# Reading a minibinder's interface with ZapA

The starting design is a 64-residue minibinder with three helices, lying against a largely helical surface of the cell division protein ZapA from Alphaproteobacteria. All structures and binding effects here are computational predictions, with no experimental measurements behind them.

Target sequence: MGQVQATINGRLYKLDCADGQEQRLGELANFVGDKVEQLAKEFGQVGDIRLLMMAALVTADELFDLREELKTRQDSEIVREASSAAEVKAAS

Starting design: SSEIEELLDEIILIFKIAKNANPEEAKEAFKILADKFKELIDDDDDDDDDLKEFYKRLVSAINS

Folding the sequences together gives this model.
Amino acid sequence: MGQVQATINGRLYKLDCADGQEQRLGELANFVGDKVEQLAKEFGQVGDIRLLMMAALVTADELFDLREELKTRQDSEIVREASSAAEVKAAS
Amino acid sequence: SSEIEELLDEIILIFKIAKNANPEEAKEAFKILADKFKELIDDDDDDDDDLKEFYKRLVSAINS
């Protein structure tokens, strides 16, 4: 059982993790902390729970943007493959 | 999909941090988030098992 300490918006958190996951957890905690601090600068010190919920919504928005980007890449590959097949068919 | 999993892990971590700060307030706030997330999953044209499994993980963590 591992543990990482992270300071987020001026408050210290002690976070548990599996052994060997300390560096990854520390990196995730840094991403969370940066989001919370940016939101606090933009919207004020509206409370730790409110800021953390807003950070979760920002992360969820990033998730859905990434899923849409990946879907767009798949759709572009399908169109490219269909176009190539049509060219081969027309040339024959 | 590794990037998708990392973002999902960030959301779970944010809830764990919030629960550490104030368990009752975190549960209330993240039930609202879970409801919003379910609406997004239900609107999704793709049948994405990773998102459905994540939703179950989030609800289980909230109710624990």

The binder's first helix runs along a hydrophobic stretch of the target from L52 to L70 and also reaches target I8, Y13 and L15 on the strands. Its second helix lies against the target between I49 and F64, and the acidic loop that follows pairs with target R67. Each variant is made from the best design so far, called the incumbent, and compared with it.

## 1. I17L and N22W

Q: Binder I17 rests on target I8, Y13, L15 and L52, and binder N22, in a loop, touches target I49. Is it true that I17L with N22W would leave binding unaffected?

A: No, predicted binding drops sharply. The leucine keeps the same partners, while the tryptophan adds target R11 and D48. However, binder A18, N20 and E25 lose contacts, so the bulky ring may disturb the turn, though neither mutation is isolated here.

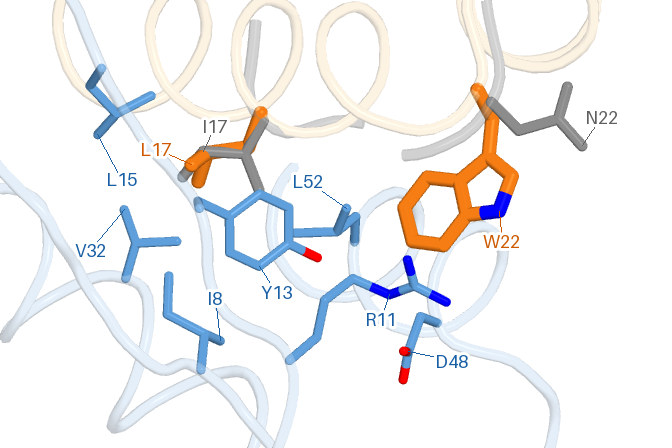
I17L and N22W near target R11, Y13, D48 and L52, with old side chains gray, new ones orange and target residues blue. Throughout, dashed lines are the polar contacts of just the one model drawn; the description keeps to bonds found in a majority of the models.

## 2. A29R

Q: Binder A29, in the second helix, only grazes target I49 and M53. Weaker or stronger: the binder with A29R?

A: Neither, by prediction. The arginine leans on target M53 but finds no salt bridge. The position seems to have room for a long side chain without gaining much from it. The starting design remains the incumbent.

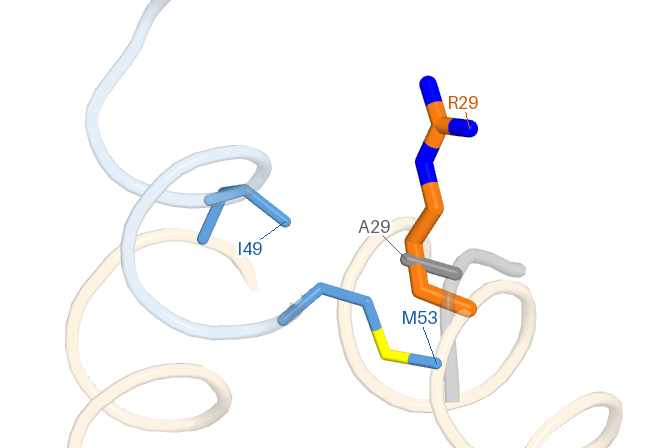
A29R beside target I49 and M53.

## 3. L8A and L40E

Q: Binder L8 sits against target L63, and binder L40 against target F64. Would ordering L8A with L40E give me a better binder than I have now?

A: No, the prediction is an equivalent binder. The alanine almost loses target L63, the glutamate still lies on target F64, and binder K36 gains a salt bridge to target D61. Both leucines may be peripheral, or the new charge pair may offset a loss. Neither mutation is kept.

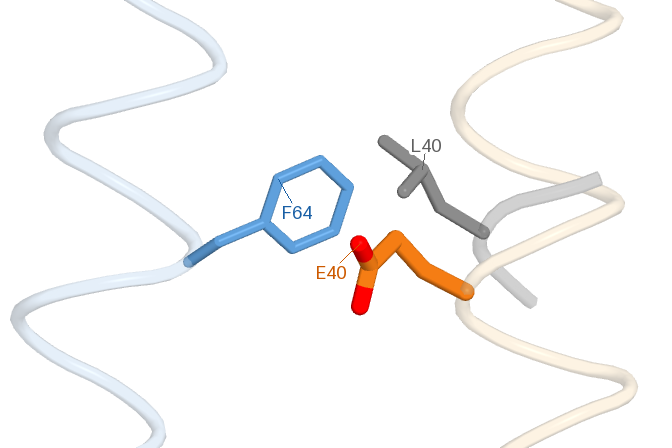
L40E beside target F64.

## 4. E25M

Q: Binder E25, early in the second helix, rests on target I49. How would binding shift if the binder took on E25M?

A: It would likely weaken a great deal. The methionine still touches target I49, so the contacts do not explain the loss. A hydrophobic neighbor alone is evidently a poor reason to remove a charge.

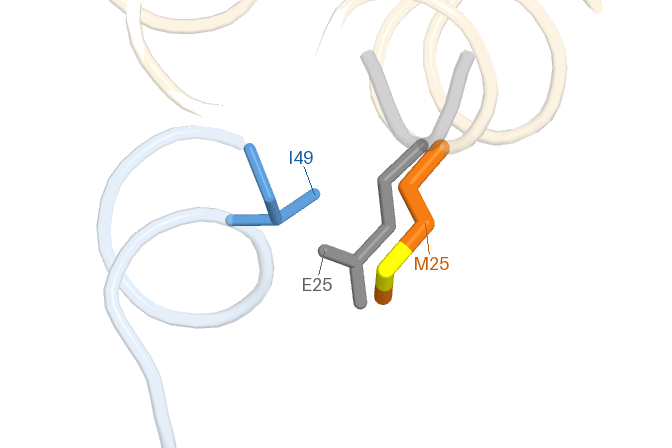
E25M beside target I49.

## 5. N22M

Q: The binder's loop residue N22 also touches target I49. Could N22M cost the binder some of its grip?

A: Yes, the predicted grip loosens greatly, and the model cannot place the binder reliably. Asparagine often supports turns through its backbone geometry and local hydrogen bonds. Losing that support could account for both this variant and the one containing N22W.

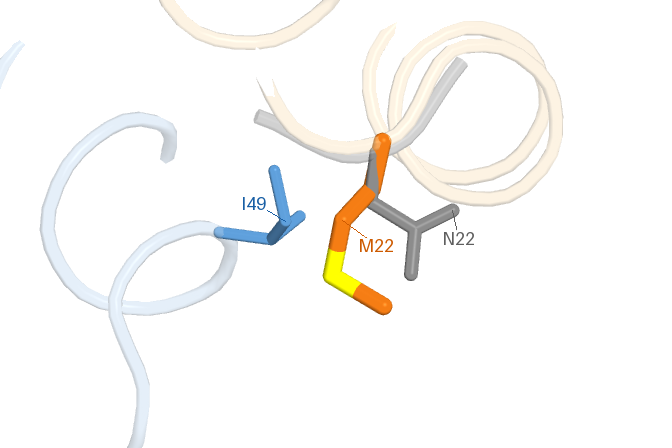
N22M with target I49.

## 6. I4T

Q: Binder I4, at the start of the first helix, nestles among target L63, L66, R67 and L70. Is it true that I4T would leave binding unaffected?

A: No, computed binding falls steeply, and no dependable complex emerges. Threonine is branched like isoleucine, but shorter and polar. It probably covers this leucine-rich patch too poorly to anchor the helix end.

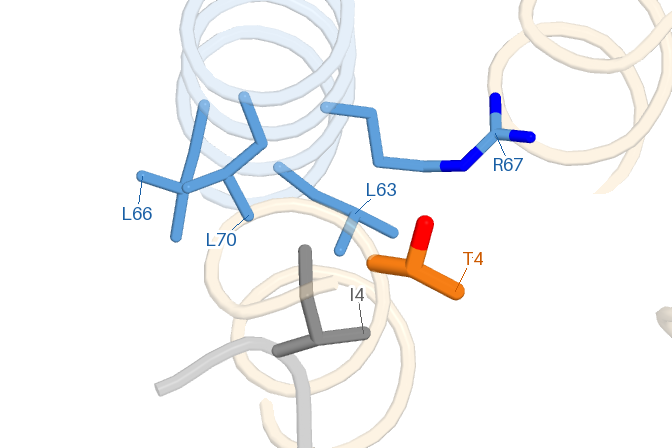
I4T, laid onto the earlier design's pose, with target L63, L66, R67 and L70.

## 7. L7V and A18D

Q: In the first helix, binder L7 meets target T59, E62 and L63, while binder A18 meets target L52. Weaker or stronger: the binder with L7V and A18D?

A: Much weaker, in the prediction, with the binder's position left uncertain. Valine has less reach than leucine and suits helices less well, while aspartate would bring a charge against a hydrophobic side chain. Either could be responsible.

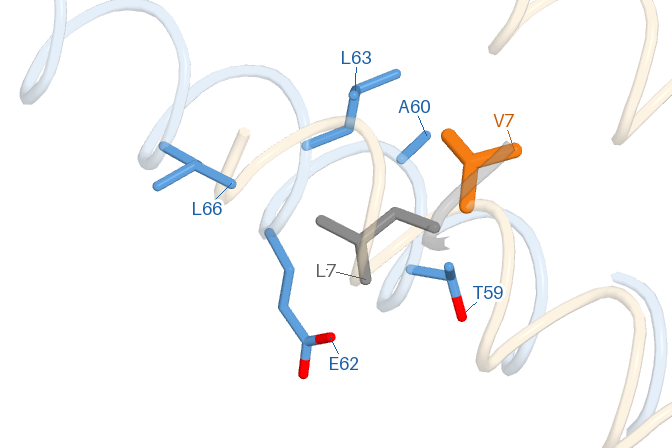
L7V, laid onto the earlier design's pose, near target T59, E62 and L63.

## 8. L13Y and D46Y

Q: Binder L13 lies on target L25 and L28, and binder D46, in the acidic loop, just brushes target R67 and K71. Would ordering L13Y with D46Y give me a better binder?

A: No, a far worse one is predicted, with no trustworthy binding arrangement. One tyrosine may fit the leucine's space badly, and the other removes a negative charge near basic target residues. Their effects cannot be separated.

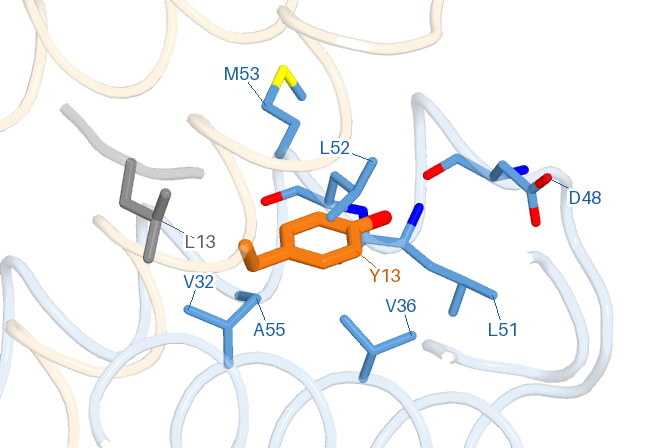
L13Y, laid onto the earlier design's pose, with target residues including V32, L52 and A55.

## 9. N20Q

Q: Binder N20, near the end of the first helix, touches target Y13. How would binding shift if the binder took on N20Q?

A: It would probably strengthen. The glutamine keeps target Y13 and adds a hydrogen bond to the backbone of target K14, while binder L13 gains target L15. The extra methylene plausibly improves the reach toward the strand, and glutamine also suits a helix better. This variant becomes the incumbent.

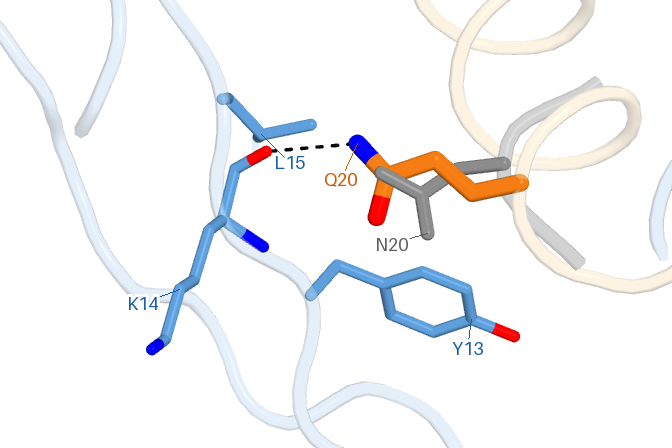
N20Q beside target Y13, K14 and L15.

## 10. A18Y

Q: Binder A18 holds its small methyl group against target L52. Could A18Y cost the binder some of its grip?

A: Yes, the modelled grip loosens severely. The tyrosine reaches target I49, L52 and M53, but binder E10, L33 and L51 each lose a contact elsewhere. The ring may act as a wedge, making local contacts at the expense of the overall fit.

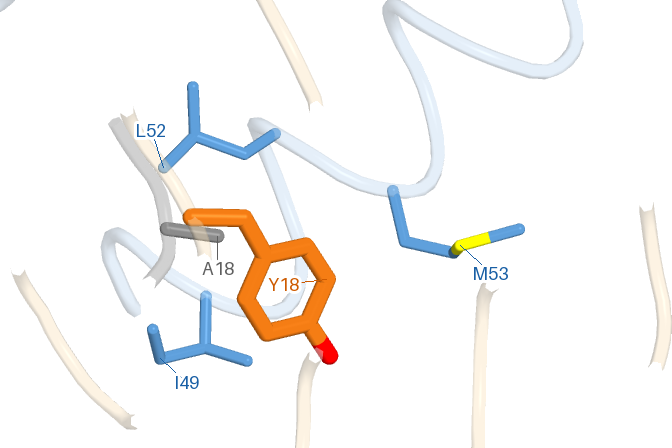
A18Y against target I49, L52 and M53.

## 11. I14W and L51Q

Q: Binder I14 sits among target V32, L52, A55 and A56, and binder L51, in the third helix, touches target F64 and R67. Is it true that I14W with L51Q would leave binding unaffected?

A: No, binding is predicted to drop heavily, and the complex is no longer modelled with confidence. Tryptophan may overfill the central pocket, and glutamine offers target F64 a less hydrophobic partner. This pair cannot show which matters more.

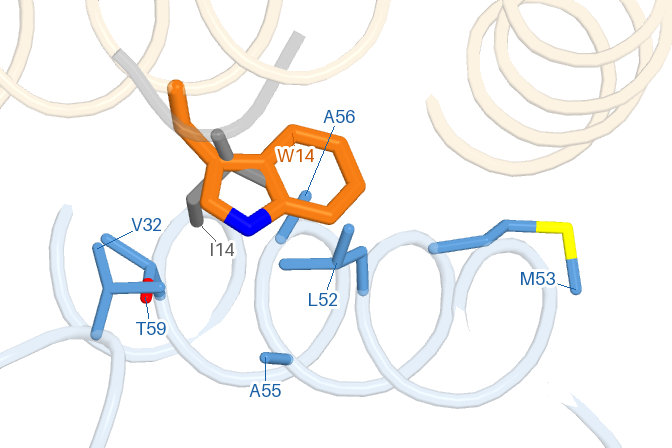
I14W among target V32, L52, A55 and A56.

## 12. L13A

Q: In the incumbent, binder L13 touches target L15, L25, L28 and A29. Weaker or stronger: the binder with L13A?

A: Weaker, according to the prediction. The alanine retains only target L28. Binder I17 picks up target L15 and V32, but that apparently fails to replace the hydrophobic surface the leucine covered.

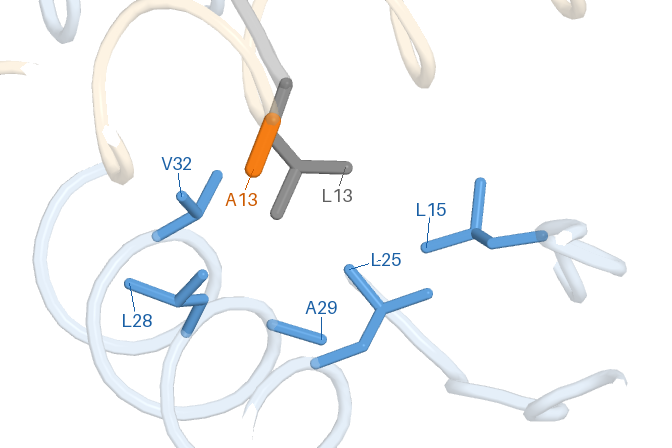
L13A facing target L15, L25, L28, A29 and V32.

## 13. I4M and L13N

Q: Binder I4 covers target L63, L66, R67 and L70, and binder L13 covers the patch around target L25 and L28. Would ordering I4M with L13N give me a better binder?

A: No, a much worse binder is expected. The methionine keeps every partner the isoleucine had, whereas the asparagine only skims its patch. That casts suspicion on L13N, though this variant alone cannot settle it.

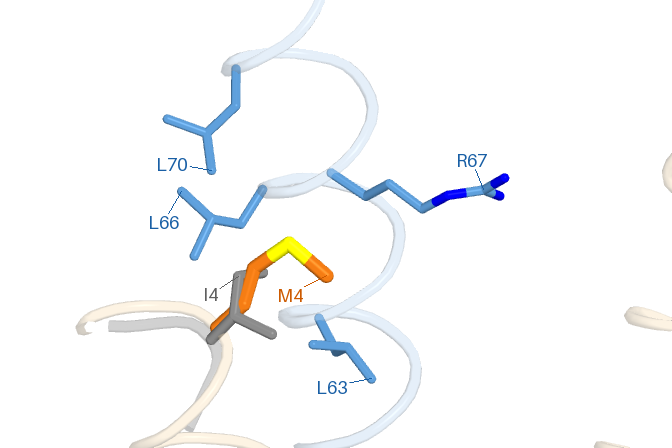
I4M against target L63, L66, R67 and L70.

## 14. L13N

Q: Binder L13 spans target L15, L25, L28 and A29. How would binding shift with L13N alone?

A: It would likely weaken greatly. The asparagine makes only faint contact with target L28. It fares worse than alanine, perhaps because it both loses packing and puts a polar amide in a greasy site. L13N is enough to account for the previous loss, leaving the effect of I4M unknown.

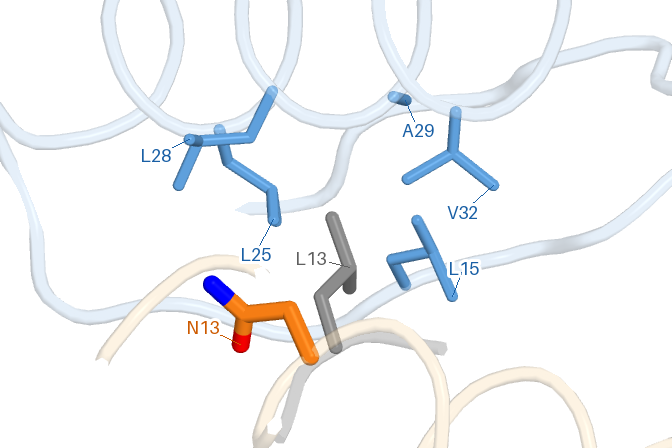
L13N facing target L15, L25, L28, A29 and V32.

## 15. D48E

Q: Binder D48, in the acidic loop, lies against target R67 and forms a salt bridge with it. Could D48E cost the binder some of its grip?

A: No, the predicted grip stays about as before. The longer glutamate pairs with both target R67 and K71, though it no longer nestles against the arginine. Exposed charge pairs compete with water, which may explain why another adds little. The incumbent stays.

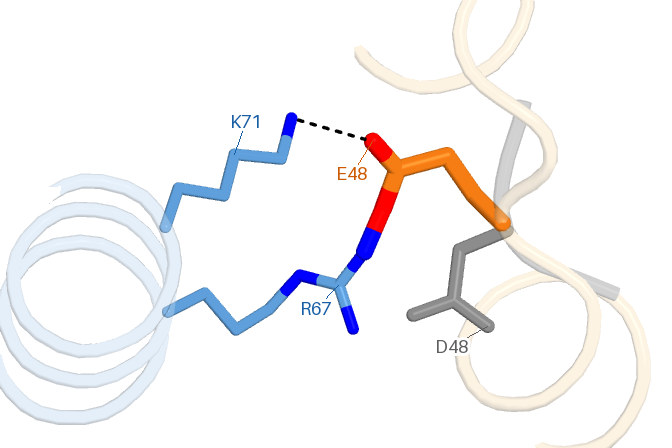
D48E with target R67 and K71.

## 16. F37R

Q: Binder F37, in the second helix, rests on target A60, L63 and F64. Is it true that F37R would leave binding unaffected?

A: No, computed binding drops a long way. The arginine keeps only target F64, and binder A18 and F30 lose contacts too. A flexible, charged side chain is probably a poor substitute for a flat ring on this nonpolar surface.

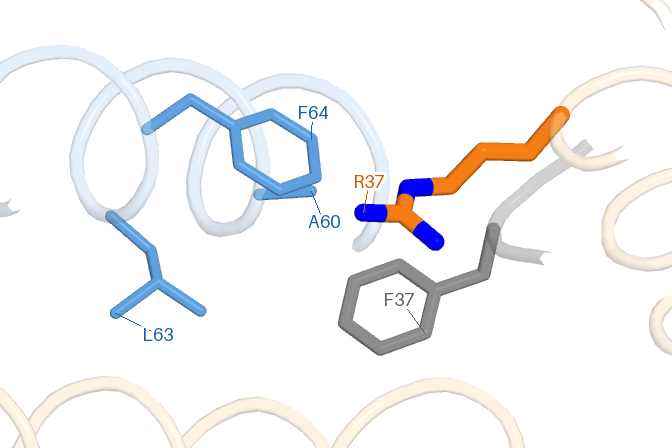
F37R near target A60, L63 and F64.

## 17. A29L

Q: Binder A29 sits just within reach of target I49 and M53. Weaker or stronger: the binder with A29L?

A: Neither, as modelled. The leucine settles onto both residues, but binder L7, L33 and L51 each give up a contact. As with arginine, extra size here seems tolerated without being useful, and the mutation is not kept.

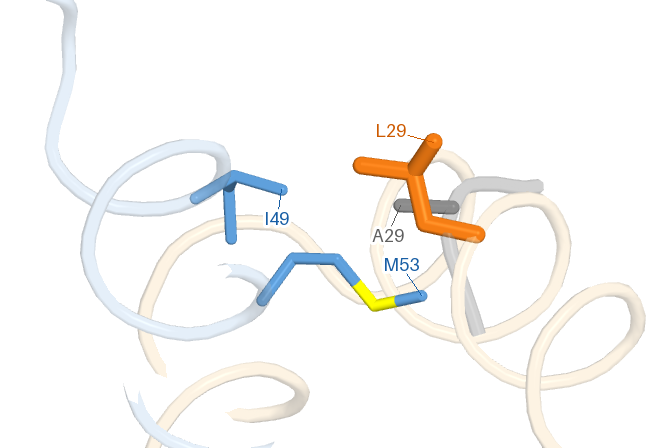
A29L against target I49 and M53.

## 18. I17F

Q: In the incumbent, binder I17 touches target I8, Y13 and L52. Would ordering I17F give me a better binder?

A: No, an equivalent one is predicted. The ring keeps those partners and adds target L15, A29 and V32, while binder L13 loses target L25 and other contacts shift. The pocket appears to accept a larger hydrophobic group, with gains and losses balancing. The incumbent stands.

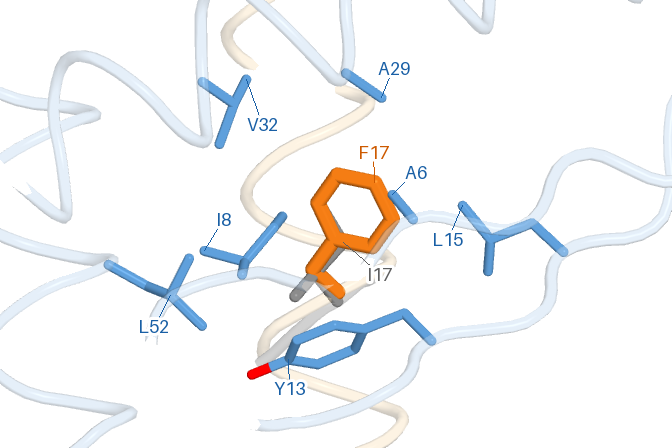
I17F among target I8, Y13, L15, A29, V32 and L52.

## 19. Q20L and L33F

Q: Binder Q20 touches target Y13 and hydrogen-bonds to the backbone of target K14, while binder L33 touches target L57. How would binding shift if the binder took on Q20L and L33F?

A: It would probably strengthen a great deal. The leucine stays on target Y13 but gives up the hydrogen bond. The phenylalanine spreads over target A56, L57 and A60, and binder A29 and K36 gain contacts. The ring may fill space above the two alanines, and leucine may suit the tyrosine's face, but neither mutation can take sole credit. Both are carried forward.

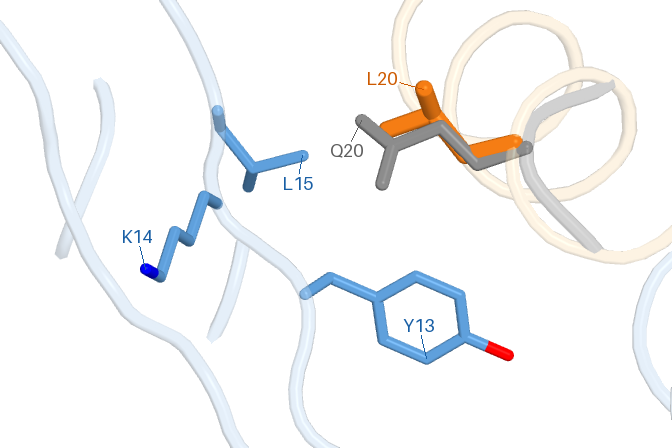
Q20L beside target Y13, K14 and L15.

## The final design and what ZapA wants

The best design overall is this last variant, which differs from the start by N20L and L33F. It has a confidently modelled interface and is predicted to bind far better than the starting design.

Final design: SSEIEELLDEIILIFKIAKLANPEEAKEAFKIFADKFKELIDDDDDDDDDLKEFYKRLVSAINS

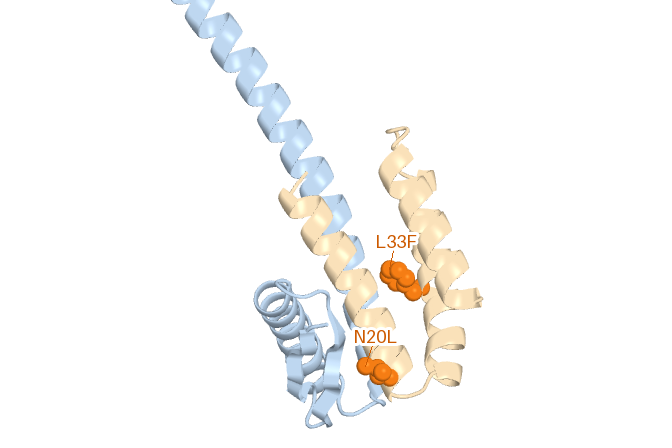
The final complex, with the target pale blue, the binder pale orange and the side chains that differ from the start as orange spheres.

The predictions favor a continuous hydrophobic face on the binder's first helix. The clearest evidence is for binder I4 on target L63 and L66, and binder L13 on target L25 and L28. Binder L7, I11 and I14 continue that face, though none was changed alone. Position 17 accepts isoleucine or phenylalanine, while position 18 seems to need a small, uncharged side chain.

On the second helix, they favor aromatic rings over the target's surface from M53 to F64, with binder F37 supported directly, F33 only together with L20, and F30 untested. At position 20, glutamine beats asparagine in the model, but its hydrogen bond is not needed in the best design. Binder position 29 is permissive, and either acidic side chain at 48 suits target R67.

The changes to avoid, on these predictions, are smaller or polar replacements for the hydrophobic anchors at binder positions 4, 13 and 37, a bulky ring at 18, and hydrophobic replacements for binder N22 or E25. Added contacts at one site are favored only if the rest of the interface stays well seated.